The target was the copper resistance protein NlpE from Bacteroidota, possibly a single domain of it. Its site spanned strands and loops, mixing many acidic side chains with aromatic residues and methionines.

Target sequence: MKTCFILGCALFGMAACKNNTSKNGASAAKDISGCYHFIHDKDTVFLHLTAAGKTVTGTLSYNYFEKDKSTGSIKGKLYGDTIIADYRFTSEGMESVRQVALLKKGDTLVEGYGDVTEQNGKMVFTNPDSLVYNNDNVLQRTDCP

Starting minibinder, 63 residues: GPGDFADFLRKIYRLIDYYFDAFYIRLKRRARKNRRGRRLFILFLIFMRLFKKMFKKFLAAAQ

A model of the two together, with the target as the first chain:
């Protein structure tokens, strides 16, 4: 029979990072409020985010070349470095609600995408834990207008 | 009934629009790398615009 050694090393590195960054982590978490944008050629995304404790609210606009402008509000929660929020928006005269996911990476936010389904008129992630946060949609911190 | 068909079409539209947004920036960045990619991206945008026009006609007819 094969002897499998128990790799009981859920290594200390994960725990150490979580514990030892409390000062920097707390400051970064409190600083997530503000304005963020993505600008590339004729494509823009603008986010105004306000966090109070674990509650986040704000406005979000997408203006992609050759697509109808999407504009609306977000309301949701902060889970560690991840925001999951409802995005209520209007595009081409049609009102819709979908979830959005934003991951904090330093001073940036990266939007997450994954499979969605409709639930009670809202488009929701089928598995929020399997979202892909691509560097293609990096929102950079900027001054609020 | 007709309302259910219109609701189905709205669901399809929202789903397509979501996945279009999900891949738009990636497709555009690929289009920057060479002329062929740029041509395919432009054709994709034209096709999506035509699809949206057709979809709007179907939605209006279903109401």
């Amino acid at each position: 029979m094969k002897t499998c050694f128990i790799l009981g090393c859920a290594l200390f590195g994960m725990a150490a990072c979580k514990n030892n960054t409390s000062k920097n982590g707390a400051s970064a978490a409190k600083d997530i409020s503000g304005c963020y944008h993505f600008i590339h050629d004729k494509d823009t995304v603008f986010l105004h985010l306000t966090a109070a404790g674990k509650t986040v609210t704000g406005t979000l606009s997408y203006n992609y070349f050759e697509k109808d402008k999407s504009t609306g509000s977000i309301k949701g929660k902060l889970y560690g470095d991840t925001i999951i929020a409802d995005y209520r928006f209007t595009s081409e005269g049609m009102e819709s609600v979908r979830q959005v996911a934003l991951l904090k990476k330093g001073d940036t936010l990266v939007e997450g995408y994954g499979d969605v389904t409709e639930q009670n008129g809202k488009m929701v992630f089928t598995n929020p834990d399997s979202l892909v946060y691509n560097n293609d949609n990096v929102l950079q911190r900027t001054d609020c207008p | 009934g007709p309302g259910d068909f219109a609701d189905f079409l709205r669901k399809i539209y929202r789903l397509i629009d979501y996945y279009f947004d999900a891949f738009y920036i990636r497709l555009k960045r690929r289009a920057r790398k060479n002329r062929r990619g740029r041509r395919l991206f432009i054709l994709f945008l034209i096709f999506m615009r035509l699809f949206k026009k057709m979809f709007k006609k179907f939605l209006a007819a279903a109401q």

All structures and binding outcomes here were computed, not measured. The binder's first helix supplied most of the interface, with support from the second. Below, mutated residues are the binder's, and the partners they touch are the target's.

## Trial 1: positions 18, 24 and 28

This trial put phenylalanine in place of Tyr18, alanine in place of Tyr24 and glutamate in place of Lys28. Tyr18 had nestled among Arg98, Tyr113, Val116 and Met123, hydrogen-bonding to Gly114's backbone. Tyr24 had engaged Asp43, Tyr64 and Phe65, and Lys28 had paired with Asp41 and Asp43.

The predicted effect on binding, judged against the start, was a large reduction. No reliable pose emerged, so lost hydrogen bonds and charge repulsion remained only guesses.

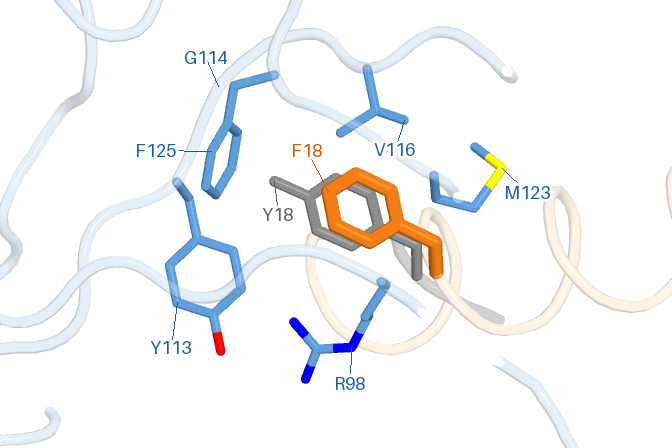
Phenylalanine (new, orange) in place of Tyr18 (old, gray), with target Arg98, Tyr113, Gly114 and Val116 (blue). Here and below, any dashes link polar atoms that lie close in one sampled model; only those that persist from model to model count as bonds in the text.

## Trial 2: positions 14, 21 and 24

Isoleucine went in place of Arg14, glutamate in place of Asp21 and histidine in place of Tyr24. Arg14 had hydrogen-bonded to Ser96 and Glu95's backbone, and Tyr24 to Asp43, while Asp21 had paired with Lys67.

With these applied, modelled binding was reduced. Ile14 lay against Ser96 and Met123, Glu21 switched its salt bridge to Arg98, and His24 lost Asp43. The new contacts apparently did not repay the polar ones given up.

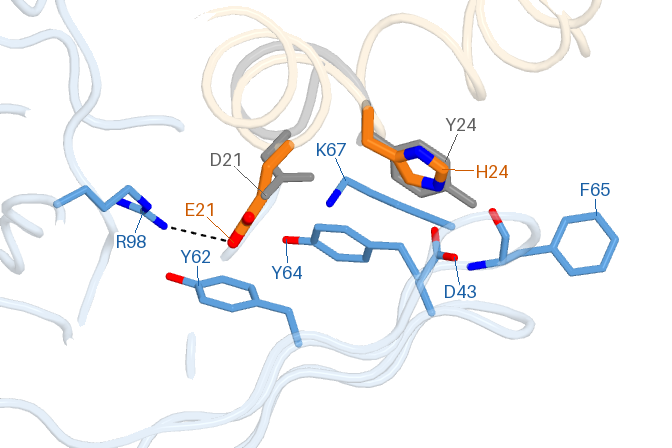
Glutamate and histidine in place of Asp21 and Tyr24, with target Asp43, Tyr64, Lys67 and Arg98.

## Trial 3: positions 14, 28 and 59

Tyrosines went in place of Arg14, Ser96's partner, and Leu59, which grazed Met94, with alanine in place of the salt-bridging Lys28.

The mutant was expected to bind less avidly than the running best. Both tyrosines reached Met94, but alanine could not pair with Asp41 and Asp43, which plausibly outweighed the added packing.

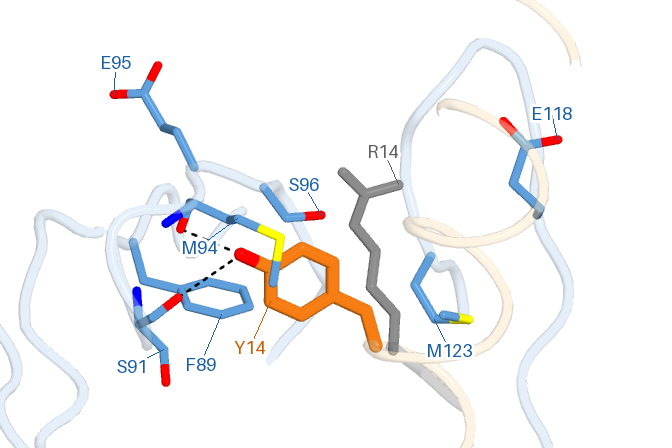
Tyrosine in place of Arg14, with target Phe89, Met94 and Ser96.

## Trial 4: positions 14, 28 and 49

Tyrosines went in place of Arg14 and Lys28, partners of Ser96 and the two aspartates respectively, with lysine in place of Arg49, which brushed Glu66.

The computed effect on binding was a steep reduction. The pose was too uncertain to interpret, though removing position 28's positive charge may again have contributed.

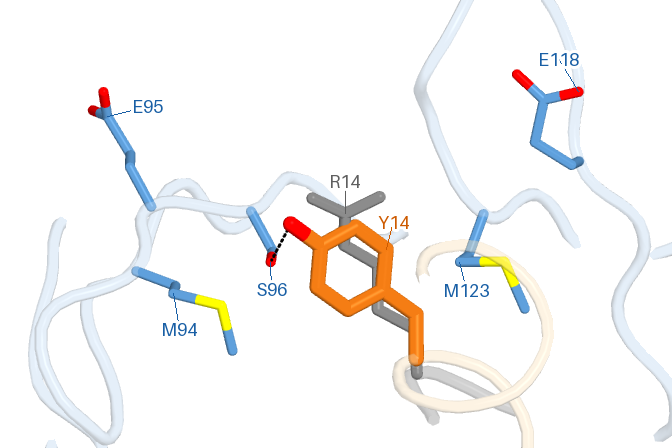
Tyrosine in place of Arg14, with target Met94, Glu95 and Ser96.

## Trial 5: positions 14 and 15

Leucine went in place of the hydrogen-bonding Arg14, and isoleucine in place of Leu15, which skimmed Val116 and Met123.

With both applied, predicted binding was roughly maintained, and the start remained the running best. Leu14 rested on Ser96, and Ile15 grazed Met123. Arg14's hydrogen bonds therefore seemed dispensable here, perhaps because packing compensated.

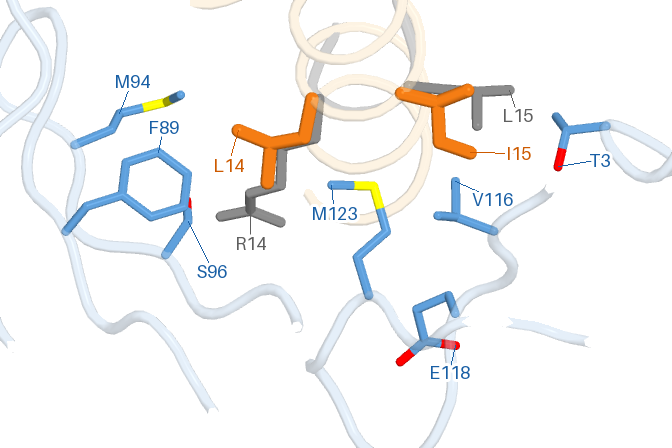
Leucine and isoleucine in place of Arg14 and Leu15, with target Ser96, Val116 and Met123.

## Trial 6: positions 14, 19 and 49

Lysine went in place of Arg14, beside Ser96, asparagine in place of Tyr19, and leucine in place of Arg49, near Glu66. Tyr19 had hydrogen-bonded to Asp115 and leaned on Val116.

The mutant was predicted to bind less avidly than the running best. Lys14 touched Ser96 and Met123, and Leu49 stayed marginal. The short Asn19 held no lasting contact, a likely contributor.

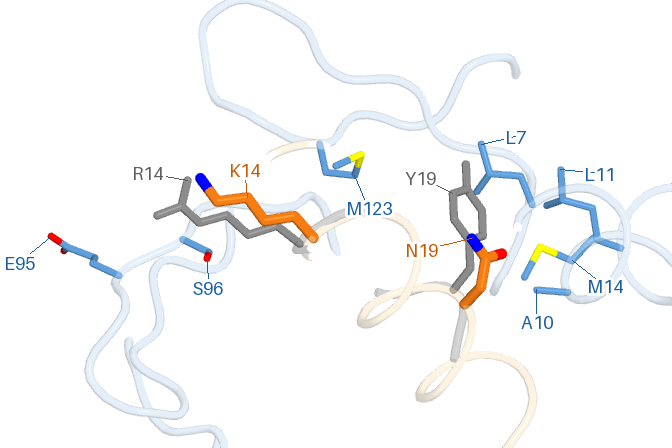
Lysine and asparagine in place of Arg14 and Tyr19, the old binder overlaid on the new pose, with target Glu95, Ser96 and Met123.

## Trial 7: positions 13 and 25

Glutamates went in place of Tyr13 and Ile25. Tyr13 had hydrogen-bonded to Glu92 and touched Met94, while Ile25 had sat among Phe38, Asp43, Tyr64, Asp136 and Asn137.

The modelled effect on binding was a reduction. Glu13 landed near the target's Glu92 and Glu25 near its Asp43, suggesting repulsion between like charges at both positions.

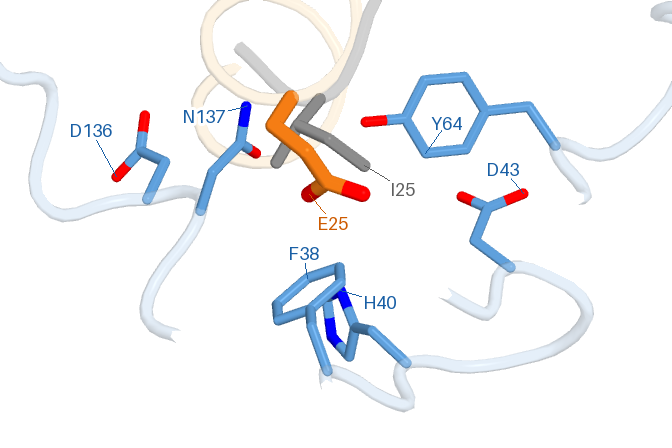
Glutamate in place of Ile25, with target Phe38, Asp43 and Asp136.

## Trial 8: positions 23, 25 and 50

Glutamine went in place of Phe23, proline in place of Ile25 and arginine in place of Leu50. Only Ile25 had made consistent contacts, around Phe38, Tyr64 and Asp136.

With these applied, predicted binding was enhanced, and all three entered the running best. Pro25 touched just Asp136 and Asn137, while Gln23 and Arg50 stayed off the interface. Binder Tyr13 gained packing against Glu92, and Arg14 against Met94. The helix may have settled differently, but no single mutation could be credited.

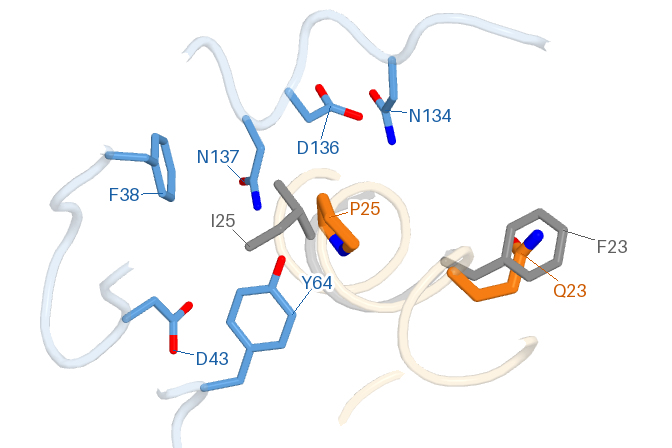
Proline and glutamine in place of Ile25 and Phe23, with target Phe38, Asp136 and Asn137.

## Trial 9: positions 10 and 28

Glutamine went in place of Arg10, which lay against Met94, and arginine in place of Lys28, which bridged Asp41 and Asp43.

The mutant was expected to bind less avidly than the running best. The pose shifted: Gln10 left Met94, Arg28 paired only with Asp43, and binder Lys11 lost its salt bridge to Glu118. Arg10's long side chain may have helped seat the helix.

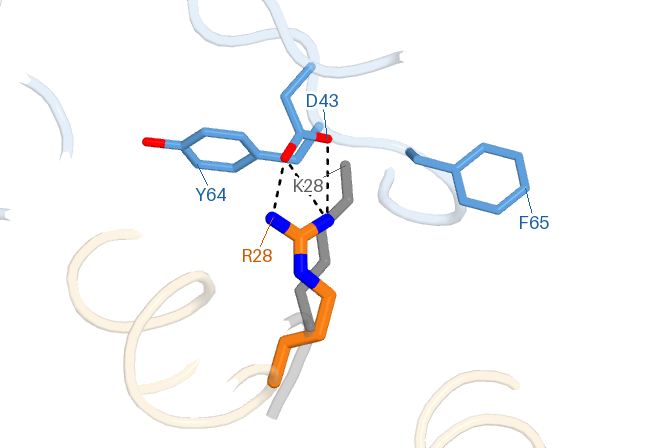
Arginine in place of Lys28, the old binder overlaid on the new pose, with target Asp43, Tyr64 and Phe65.

## Trial 10: positions 10 and 14

Glutamate went in place of Arg10 and asparagine in place of Arg14. Both arginines had touched Met94, and Arg14 also Glu95 and Ser96.

The predicted effect on binding was a large reduction. Glu10 still reached Met94, but Asn14 made only glancing contacts. Shortening that side chain while losing two positive charges near an acidic surface probably hurt.

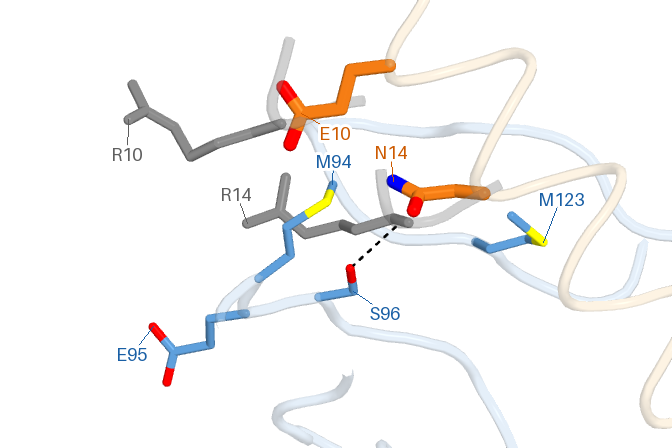
Asparagine and glutamate in place of Arg14 and Arg10, with target Met94, Glu95 and Ser96.

## Trial 11: position 28

The sole mutation was arginine in place of Lys28, the partner of Asp41 and Asp43.

With it applied, computed binding was enhanced, and it joined the running best. Arg28 kept both salt bridges and added packing against Phe65, plausibly through its longer reach and flat guanidinium group. This implicated Gln10, alone or in combination, in trial 9's decline.

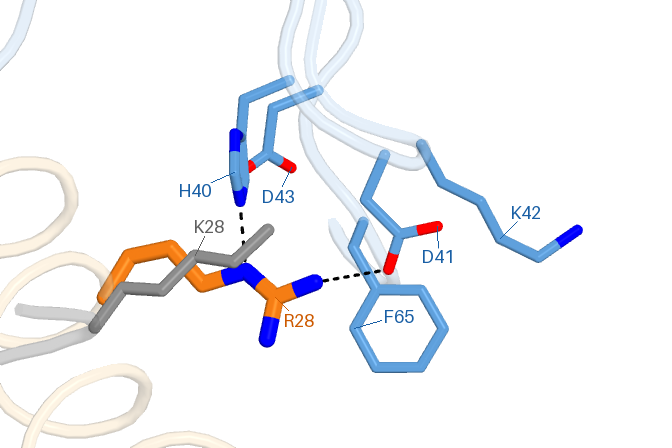
Arginine in place of Lys28, with target Asp41, Asp43 and Phe65.

## Trial 12: positions 48 and 56

In the second helix, arginines went in place of Met48, which rested on Lys67, and Lys56, which paired with Glu92.

The mutant was predicted to bind more avidly and became the running best. Arg48 kept the Lys67 contact and hydrogen-bonded to Phe65's backbone, while Arg56 preserved the salt bridge. The new bond and extra positive charge may have helped, although binder Tyr24 lost its own bond to Phe65.

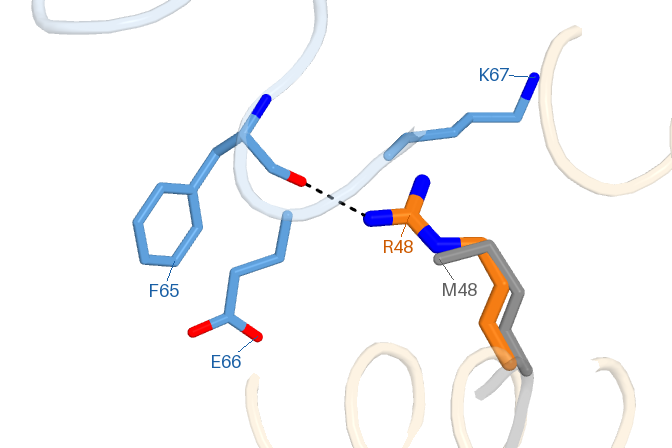
Arginine in place of Met48, with target Phe65, Glu66 and Lys67.

## Trial 13: position 15

Glutamate went in place of Leu15, which now sat against Met123.

The modelled effect on binding, judged against the running best, was a reduction. Glu15 scarcely reached Met123, probably because a carboxylate is a poor match for methionine's nonpolar side chain.

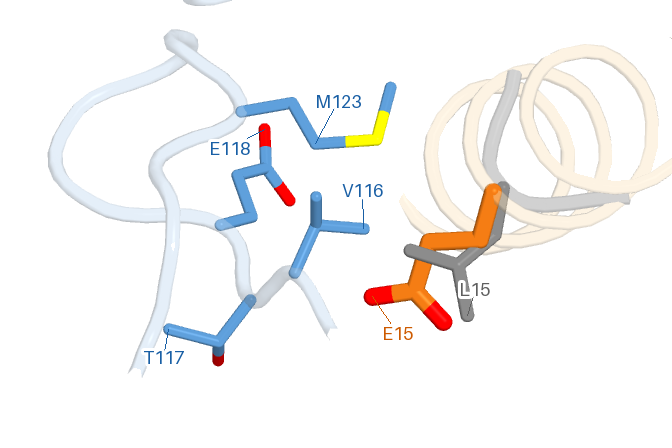
Glutamate in place of Leu15, with target Val116, Glu118 and Met123.

## Trial 14: positions 12, 14 and 26

Leucine went in place of Ile12, glutamine in place of Arg14 and phenylalanine in place of Arg26. Ile12 had lacked a regular partner, Arg14 had bonded to Glu95 and Ser96, and Arg26 had brushed Asp136.

With these applied, predicted binding was greatly reduced. Gln14 kept only the Ser96 hydrogen bond, and Leu12 and Phe26 gained nothing. Contacts hardly explained so large a drop, though losing two positive charges might have.

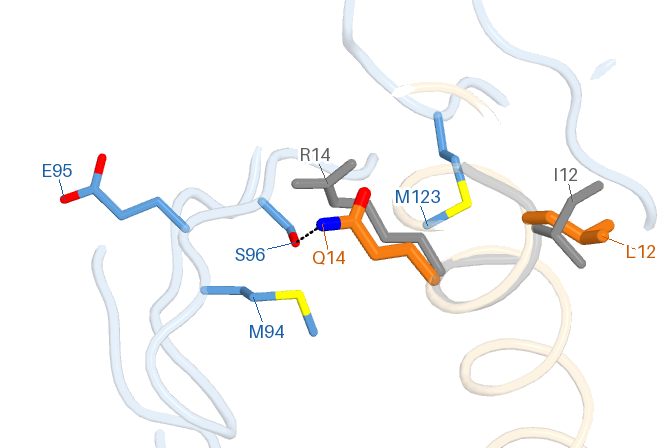
Glutamine and leucine in place of Arg14 and Ile12, with target Glu95 and Ser96.

## Trial 15: positions 14, 21 and 22

Glutamine went in place of Arg14, Ser96's partner, histidine in place of Asp21 and serine in place of Ala22. Asp21 had engaged Tyr64 and Lys67, and Ala22 had touched Tyr113.

The mutant was expected to bind less avidly than the running best. Gln14 retained Ser96 and Ser22 retained Tyr113. His21 traded the Lys67 salt bridge for hydrogen bonds to Arg98 and Glu111, perhaps disturbing binder Tyr18, which lost packing against Tyr113 and Met123.

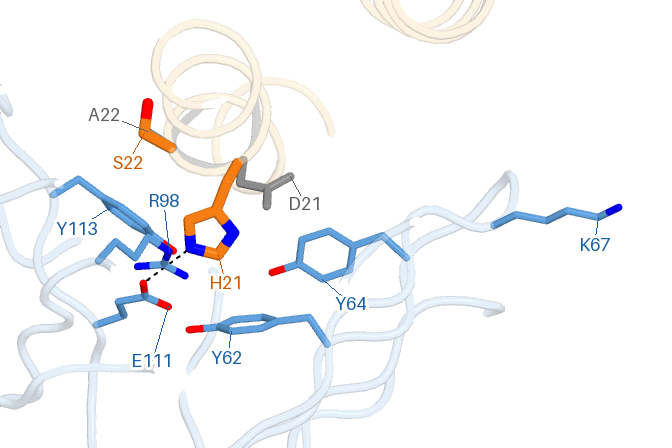
Histidine and serine in place of Asp21 and Ala22, with target Lys67, Arg98, Glu111 and Tyr113.

## Trial 16: position 8

Glutamate went in place of Phe8, which had no persistent target contact.

The predicted effect on binding was about neutral, and the mutation was not kept. Glu8 also stayed clear of the target, suggesting that an acid was tolerable away from the interface.

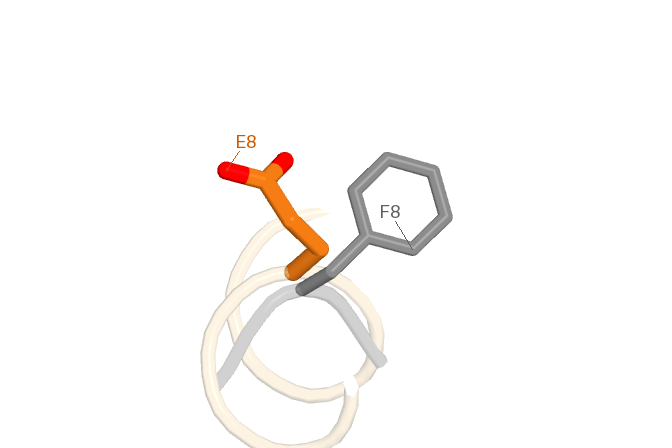
Glutamate in place of Phe8, with no target residue near enough to show.

## Trial 17: positions 25 and 56

Lysine went in place of Pro25, which touched Asp136 and Asn137, and tyrosine in place of Arg56, which paired with Glu92.

With both applied, modelled binding was roughly maintained, and neither was kept. Lys25 still touched Asp136, and Tyr56 packed against and hydrogen-bonded to Glu92, perhaps standing in for the salt bridge.

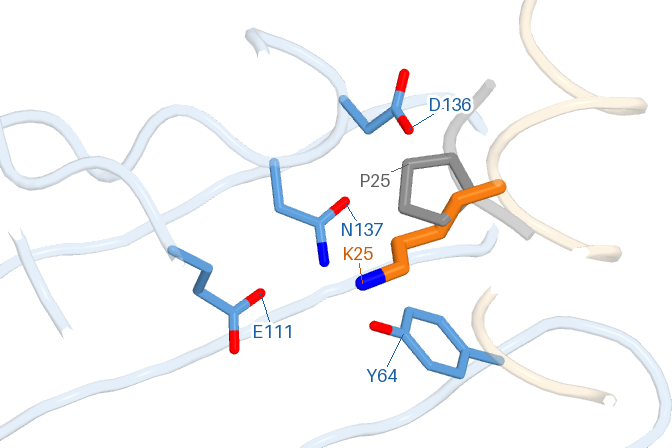
Lysine in place of Pro25, with target Tyr64, Asp136 and Asn137.

## What the predictions favored

The overall best came from trial 12 and was predicted to bind far better than the start. It carried Gln23, Pro25, Arg28, Arg48, Arg50 and Arg56.

Final sequence: GPGDFADFLRKIYRLIDYYFDAQYPRLRRRARKNRRGRRLFILFLIFRRRFKKMFRKFLAAAQ

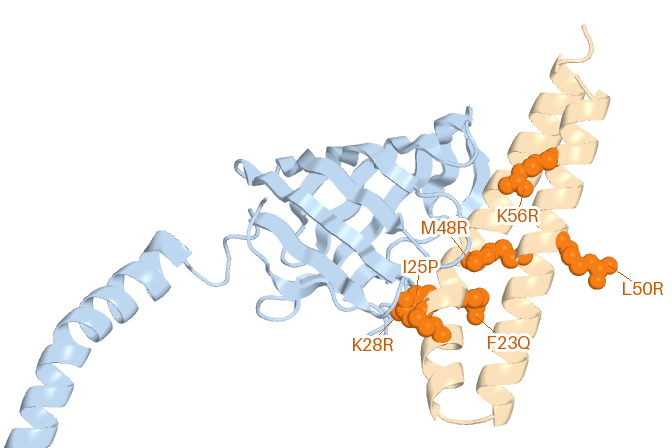
The final complex, with the target pale blue, the binder pale orange and side chains differing from the start as orange spheres.

The predictions favored positive side chains facing the target's acids: Lys11 at Glu118, Arg28 at Asp43, Arg29 at Asp136, Arg32 at Asp41, Arg49 at Glu66, and Lys52 and Arg56 at Glu92. Arginine over lysine at position 28 was the only gain isolated to one mutation. Arg10 against Met94 and Arg48 at Phe65's backbone also appeared useful.

Between these charges, the favored binder kept nonpolar Leu15 on Met123, acidic Asp17 and Asp21 beside Lys67, and tyrosines for packing or hydrogen bonding at positions 13, 18, 19 and 24. Position 14 suited arginine and seemed to accept leucine, while position 25 did not appear to require proline.

The predictions argued against new acids at binder positions 13, 15, 25 and 28, shrinking the interface tyrosines, and removing several positive charges at once. Apart from glutamate at position 15, those warnings rested on combined mutations.